The surface this minibinder covers on its target, a DUF4440 domain-containing protein from Actinomycetes, is built from helices, strands and loops. Aromatic and aliphatic side chains lie among charged ones, so greasy contacts and polar partners sit close together.

Target sequence: MSDVDCGVKSELDELMKVFLGAFTNTGGRAPDVDAVRKVFIPEGMIIKNLGGEPVVHDLDSFIEPRRRILTDGTLTDFSEWEVAERTEIFGSIAHRFSEYRKSGRHGGVWFEGEGRKTTQFVRTPAGWRMSSMAWDDLPAPTGDGPGRAQPPAASSAPSGTS

Starting binder, 84 residues: SEPDFRSMSPEELARFALQLVRNRRRNGGSNERYNEQLLAFAQFMSHQSREARREFMEAVARLGNPEDAREIEELLESADLMSV

Co-folded model of the target and the binder:
């Protein structure tokens, strides 16, 4: 990876960290879900594909329902973090494959999960931004057992390091 | 420790969900085991196709009442939102 690409990689790592950190409400802290708007172009697409057909969101339809459940007591102590990534930079466009883990409480019940994301990035006059993201949660192997996953202390999930 | 949801018809899933929400309502939402079963069920449903979820909700509407259907729909929506 060239020196220019190392600088770009660091920016893309930071965009991912901000995105994942937007949903953190551990320790009763308020989530910062509007941070998603800071890392995406306004026309961004966010796509869930867990059951064989995609559910396509714009930024508002992705953010606002999550603001509600992260602040009304439904989903608490939530965090999600990247555990592995591969990023390729092609001049003014880039893509990233991420493996992530998550944990939280839903209705008071502790859960853990993992999955994969693909993220597209574009360079804009204001800097690098996400243009689209899609994700696929893996099914829970036991569905209800306590897990071993622990989010990084005091911060959002770290970006990939290898 | 969980039912084999993959082998259940939409009607069987609907009866199970209706029983779960009625049990939660009866205990005021404080029973940890019912809450765990509800979450496991909702997570299973979050991986089903849109067609399977539609058939399930149609069965809920036939077998339950509007309050039960709304409560189940809210559960599934909130479980979908755990996925980010």

Every structure and outcome here is a computational prediction, with no assay behind it.

At the start, the binder's second helix meets target V109, L50 and P139, while its fourth helix and short tail reach target H106, R66, W135 and F23. Substitutions always refer to the binder, and each design is built from and compared with the best so far, the incumbent.

## Design 1: S49A

Could S49A cost the binder some of its predicted grip?

Prediction: No, the grip stays about as before.

In a binder loop, S49 grazes target G51, and alanine instead brushes target G52 and E53. The lost hydroxyl apparently contributes little, and the starting design remains the incumbent.

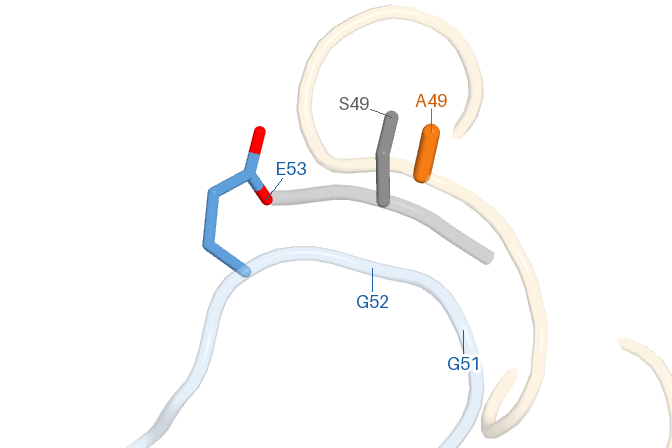
S49A beside target G51, G52 and E53, with the old side chain gray, the new one orange and target residues blue. Dashes in these pictures mark polar contacts in a single prediction; the description keeps to bonds found in a majority of the models.

## Design 2: A40V and M82F

Do A40V and M82F push modelled affinity up or down?

Prediction: Down.

Position 40, in the binder's second helix, has no lasting target contact either way. In the fourth helix, F82 keeps methionine's contacts with target L75, H106 and F111, but binder S83 stops resting against target W135, and binder V84 leaves target F78. The rigid ring may displace the tail, though neither substitution is tested alone.

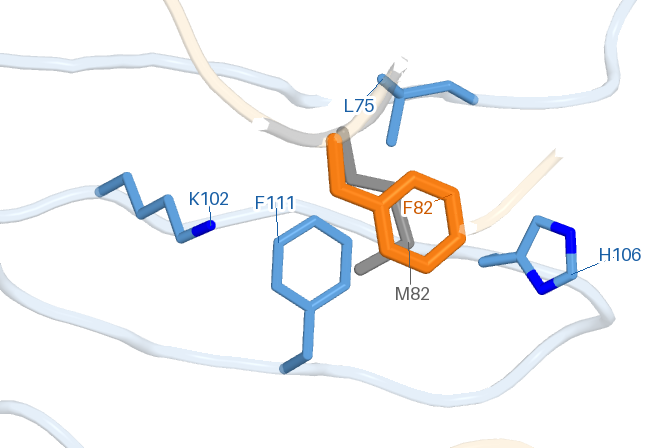
M82F among target L75, K102, H106 and F111.

## Design 3: A40Y and S83T

How do A40Y and S83T rate for predicted affinity: positive, negative or null?

Prediction: Null, most likely.

The tyrosine reaches target A140. In the tail, threonine keeps serine's hydrogen bonds to target R66 and W135, trades the one to target D137 for simple contact, and meets target L50. Gains and losses may cancel, and neither substitution is kept.

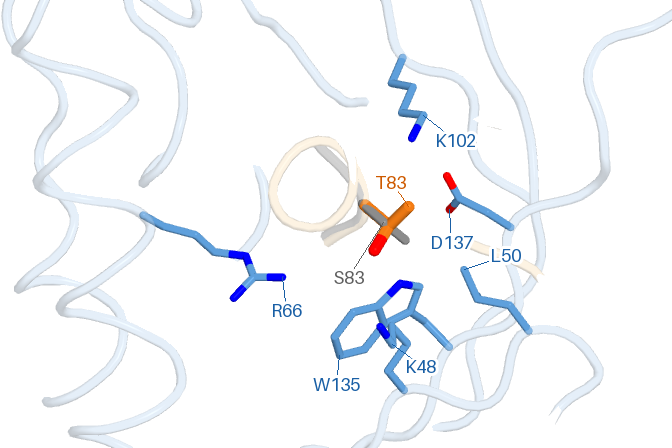
S83T with target L50, R66, W135 and D137.

## Design 4: M82I and S83W

Would M82I with S83W be expected to mature affinity?

Prediction: No, the pair erodes affinity.

Isoleucine retains methionine's partners. Tryptophan lies against target L50, K102 and D137 but gives up serine's hydrogen bonds to target R66 and D137, while binder V84 exchanges target F78 for F62. A large ring may fit this polar spot poorly, although isoleucine could share the blame.

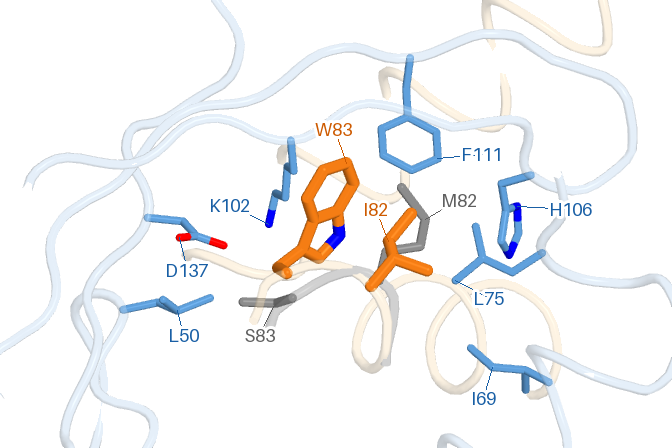
S83W and M82I with target L50, L75, K102, H106 and D137.

## Design 5: A79V and V84K

The A79V, V84K variant and the incumbent bind about equally in the model: true or false?

Prediction: True, about equally.

Valine firms up the fourth helix's light touch on target H106. At the binder's tip, lysine keeps target F23 and F78, adds F62 and R66, and forms a salt bridge with target E80. Repulsion from nearby target K117 may offset those gains. The incumbent stands.

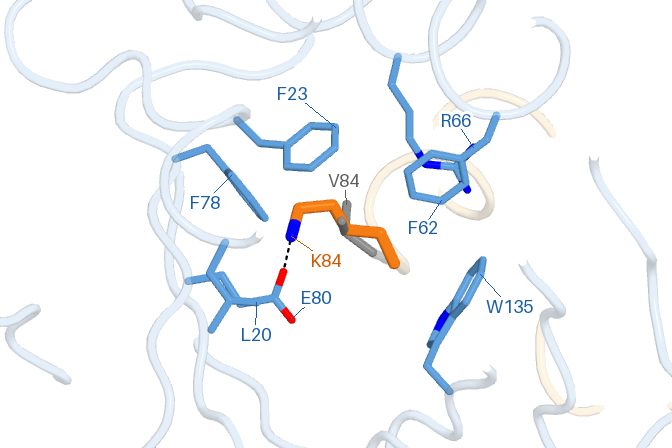
V84K among target F23, F62, R66, F78 and E80.

## Design 6: E2D and S49D

Could E2D and S49D loosen the binder's computed hold?

Prediction: No, the hold is much the same.

Shortening residue 2, in the binder's opening loop, removes faint contacts with target T142 and G143. Binder D49 settles against target G52, where serine only skimmed G51. Both positions seem peripheral.

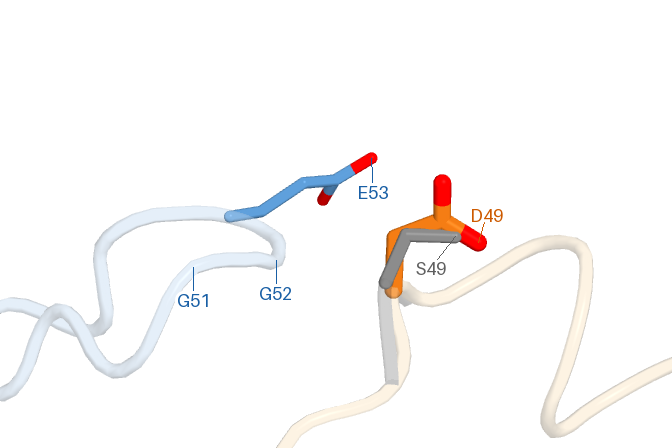
S49D next to target G51, G52 and E53.

## Design 7: D80Y

Which way does D80Y move predicted affinity?

Prediction: Down.

In the fourth helix, D80 forms a salt bridge with target K48. Tyrosine still touches that lysine and hydrogen-bonds to it through the backbone, but has no charge to offer. Losing the ion pair is a likely cause, though binder M82 also loses its backbone bond to target K102. A new salt bridge from binder E77 to target R68 does not make up the difference.

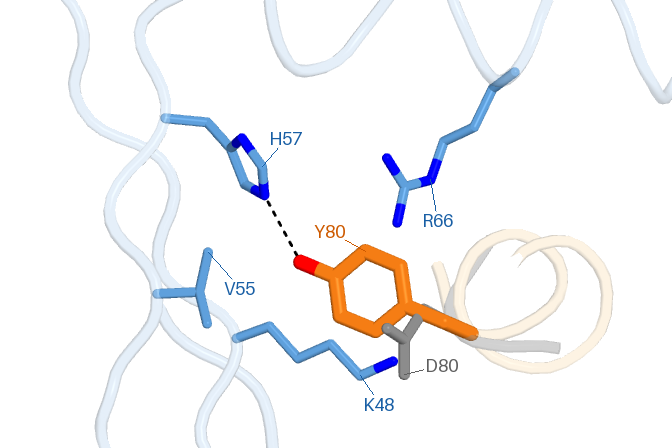
D80Y with target K48, V55, H57 and R66.

## Design 8: L39S

Is L39S positive, negative or null for modelled affinity?

Prediction: Null, most likely.

From the second helix, leucine leans on target H106 and V109, whereas the smaller serine reaches only V109. The tail also shifts, with binder V84 trading target F78 for F19. A large hydrophobic side chain appears optional at position 39.

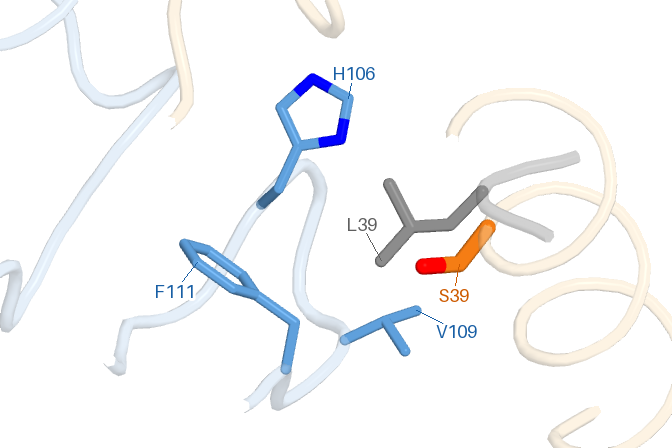
L39S near target H106, V109 and F111.

## Design 9: H47Y

Would H47Y count as affinity-maturing in the model?

Prediction: No, affinity stays flat.

In the second helix, histidine sits against target L50 and P139 and hydrogen-bonds to the backbone of D137. Tyrosine spreads over target D137 and L138 as well, moving the bond to the L138 backbone. One polar ring seems able to replace the other.

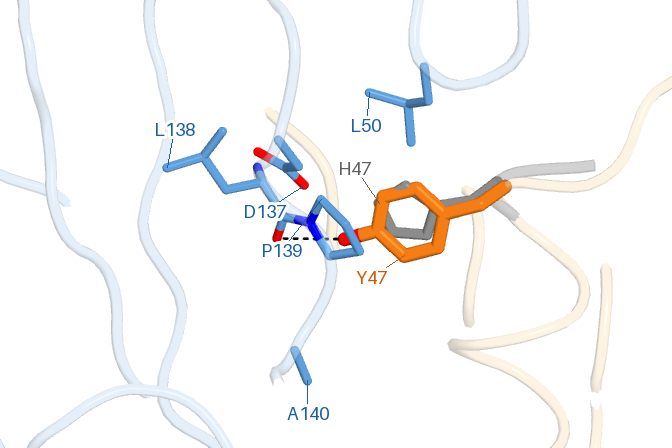
H47Y with target L50, D137, L138 and P139.

## Design 10: H47I and S83V

True or false: H47I with S83V leaves predicted binding about level with the incumbent?

Prediction: False; the variant binds far worse.

The binder cannot be placed reliably, so its new contacts are unknown. Histidine had hydrogen-bonded to the target D137 backbone, and serine to target W135 and D137. Neither new side chain can make such bonds, which may explain the drop, but their effects cannot be separated.

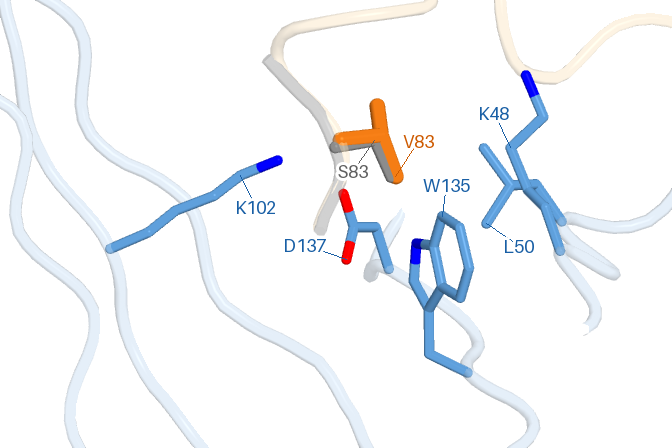
S83V with target L50, K102, W135 and D137.

## Design 11: E2L and S49L

Might E2L and S49L weaken the modelled grip?

Prediction: No, it stays roughly where it was.

Binder residue 2 again loses its fleeting contact with target T142 and G143. Leucine at 49 rests on target E53 instead of brushing G51. Extra hydrophobicity in these loops brings no evident benefit.

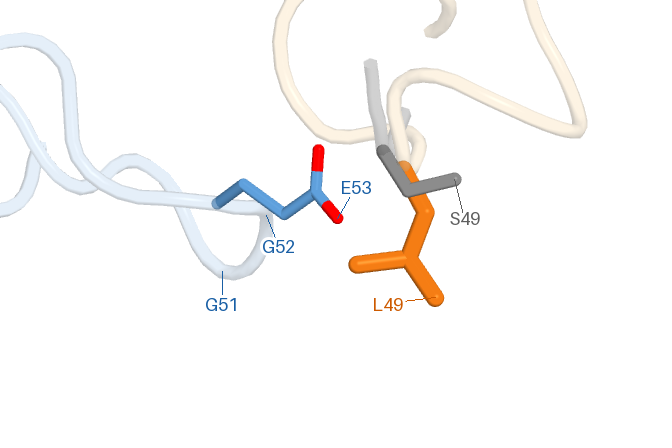
S49L alongside target G51, G52 and E53.

## Design 12: L75F

Does L75F in the binder raise or lower expected affinity?

Prediction: Neither, it seems.

This fourth-helix leucine only just reaches target H106, and phenylalanine makes fuller contact. Aromatic rings can pair well with histidine, but here the closer fit is not enough to unseat the starting design.

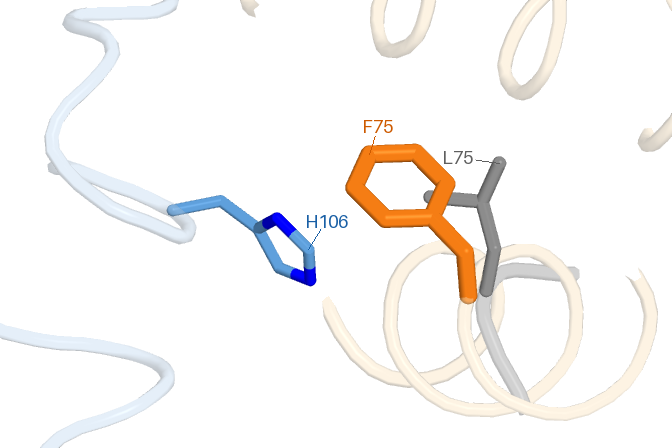
Binder L75F beside target H106.

## Design 13: V84I

Should V84I be rated positive, negative or null for computed affinity?

Prediction: Positive, most likely.

At the tip of the tail, isoleucine preserves valine's contacts with target F23 and F78 and its backbone hydrogen bond to target K117, and also reaches target R66. An extra carbon on the same beta-branched framework plausibly fills this partly aromatic pocket better. V84I is carried forward in the new incumbent.

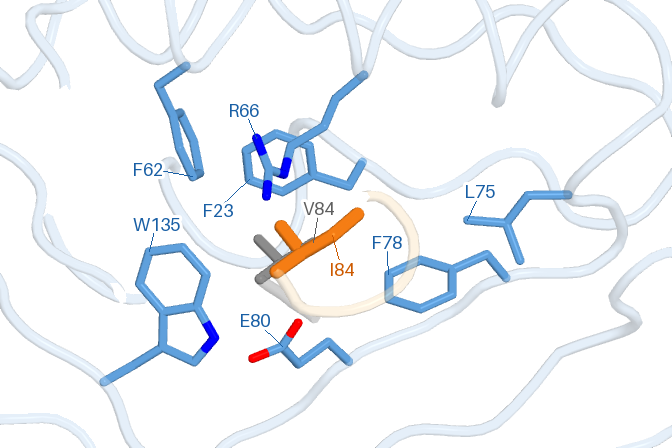
V84I among target F23, F62, R66 and F78.

## Design 14: M82F and I84L

Would M82F with I84L mature predicted affinity?

Prediction: No, the pair erodes it severely.

Phenylalanine adds target I69 to methionine's neighbors, and leucine adds target F62 to isoleucine's. These contacts do not explain so large a loss. Ring bulk or altered branching might strain the fit, but although M82F has now appeared in two weaker designs, it has had a partner each time.

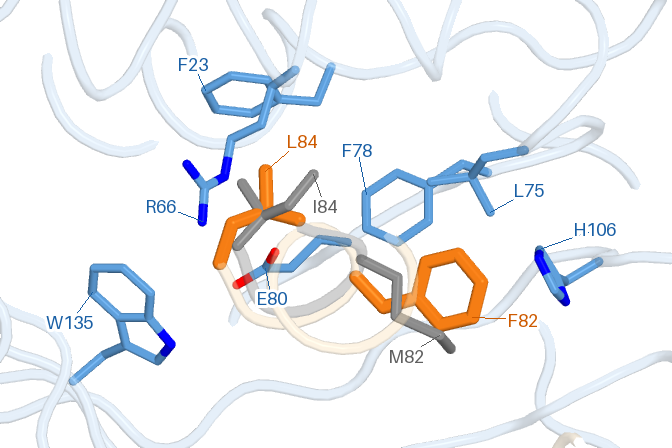
I84L and M82F with target F23, R66, L75, F78 and H106.

## Design 15: I84E

The I84E variant matches the incumbent in modelled binding: true or false?

Prediction: False; it binds far worse.

No dependable bound structure emerges. Glutamate would bring a negative charge to where isoleucine meets target F23 and F78, close to target E80. Burial and repulsion are plausible costs. The lysine tolerated earlier, by contrast, has a longer hydrocarbon stem and can pair with that acid.

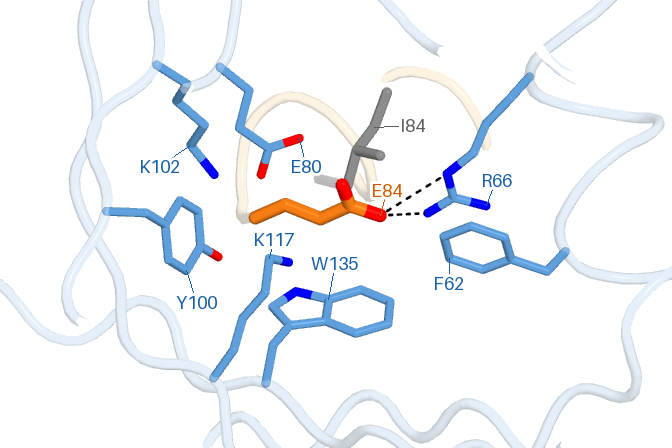
I84E with target F62, R66, E80 and K117.

## Design 16: A79V and L81D

Could A79V and L81D cost the binder some predicted grip?

Prediction: No, the grip tightens.

Both lie in the fourth helix. Valine presses on target H106, which alanine hardly reached. Aspartate gives up leucine's contact with target I69 but keeps P65 and the backbone bond to R66, and its charge may suit nearby target R66 and R68, though no salt bridge appears.

A79V brought no net gain alongside V84K, but neither substitution is isolated, so the credit belongs to the pair. Both join V84I in the incumbent.

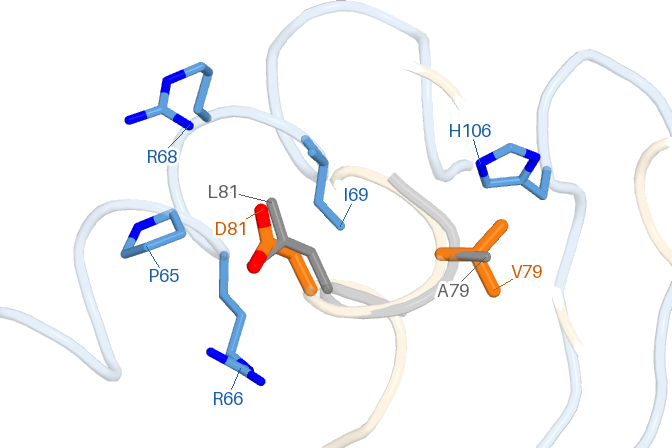
L81D and A79V with target P65, R66, R68, I69 and H106.

## Design 17: S83N and I84P

Do S83N and I84P send computed affinity up or down?

Prediction: Down, by a wide margin.

Asparagine hydrogen-bonds to target K102 in place of serine's partners, target W135 and D137. Proline keeps target F23 and F78 but swaps R66 for F62, and binder D80 loses a backbone bond to target K48. Redirected hydrogen bonds, proline's constrained backbone or both may be responsible.

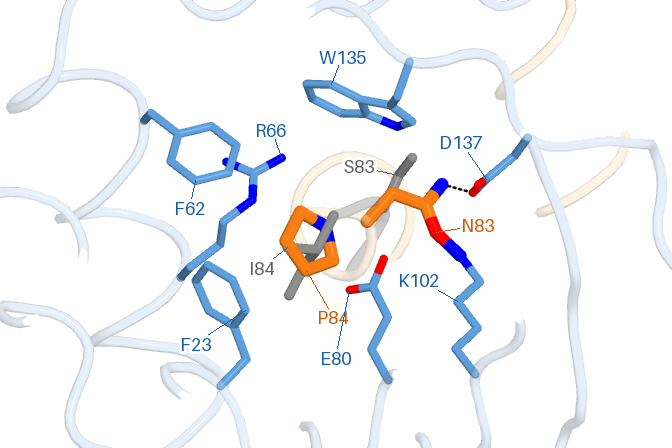
I84P and S83N with target F23, F62, K102, W135 and D137.

## Design 18: M82A

Does M82A rate as positive, negative or null for predicted affinity?

Prediction: Null, most likely.

Alanine keeps target L75 but falls short of target H106 and F111, while binder D81 picks up target I69. Methionine's long reach therefore seems dispensable, despite its many neighbors. The incumbent is unchanged.

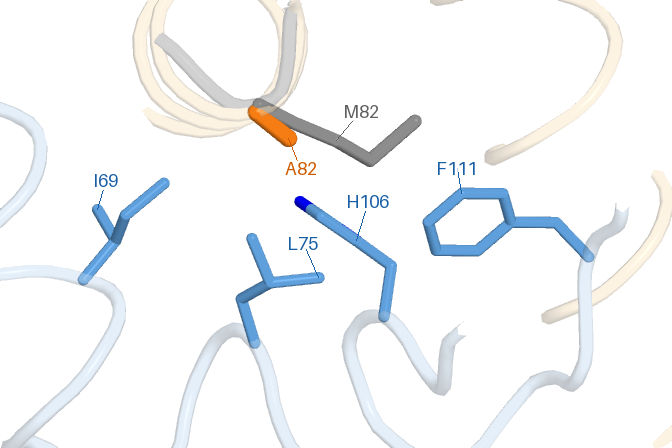
M82A near target I69, L75, H106 and F111.

## What this target wants

The best design overall is design 16, which carries A79V, L81D and V84I and is predicted to bind better than the start, with a confidently modelled interface.

Final sequence: SEPDFRSMSPEELARFALQLVRNRRRNGGSNERYNEQLLAFAQFMSHQSREARREFMEAVARLGNPEDAREIEELLESVDDMSI

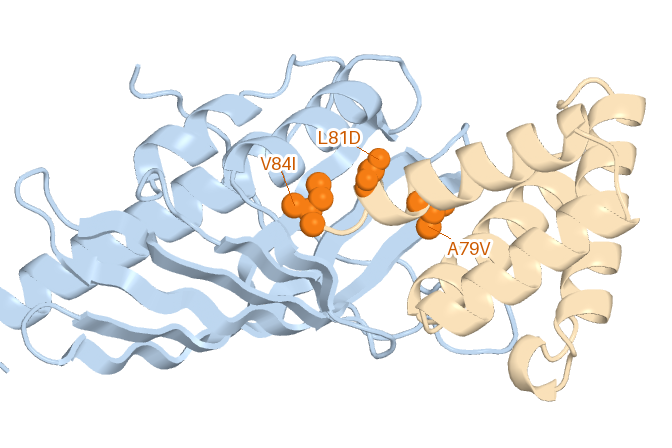
The final complex, with the target pale blue, the binder pale orange and the side chains from A79V, L81D and V84I as orange spheres.

The predictions favor an interface carried by the end of the binder's fourth helix and its tail. Isoleucine does best at 84, against target F23, F78 and R66. Position 83 appears to suit a small hydroxyl-bearing residue near target W135 and D137, and position 80 an acid facing target K48. Valine at 79 and aspartate at 81 are favored together. Farther away, binder position 47 accepts either histidine or tyrosine, both able to hydrogen-bond to the target backbone.

The predictions are largely indifferent to the changes tried at binder positions 2, 39, 49 and 75, and accept methionine or alanine at 82. They disfavor glutamate at 84 and tyrosine at 80. On evidence from paired substitutions only, they also argue against phenylalanine or isoleucine at 82, leucine or proline at 84, isoleucine at 47, and giving up the hydroxyl at 83.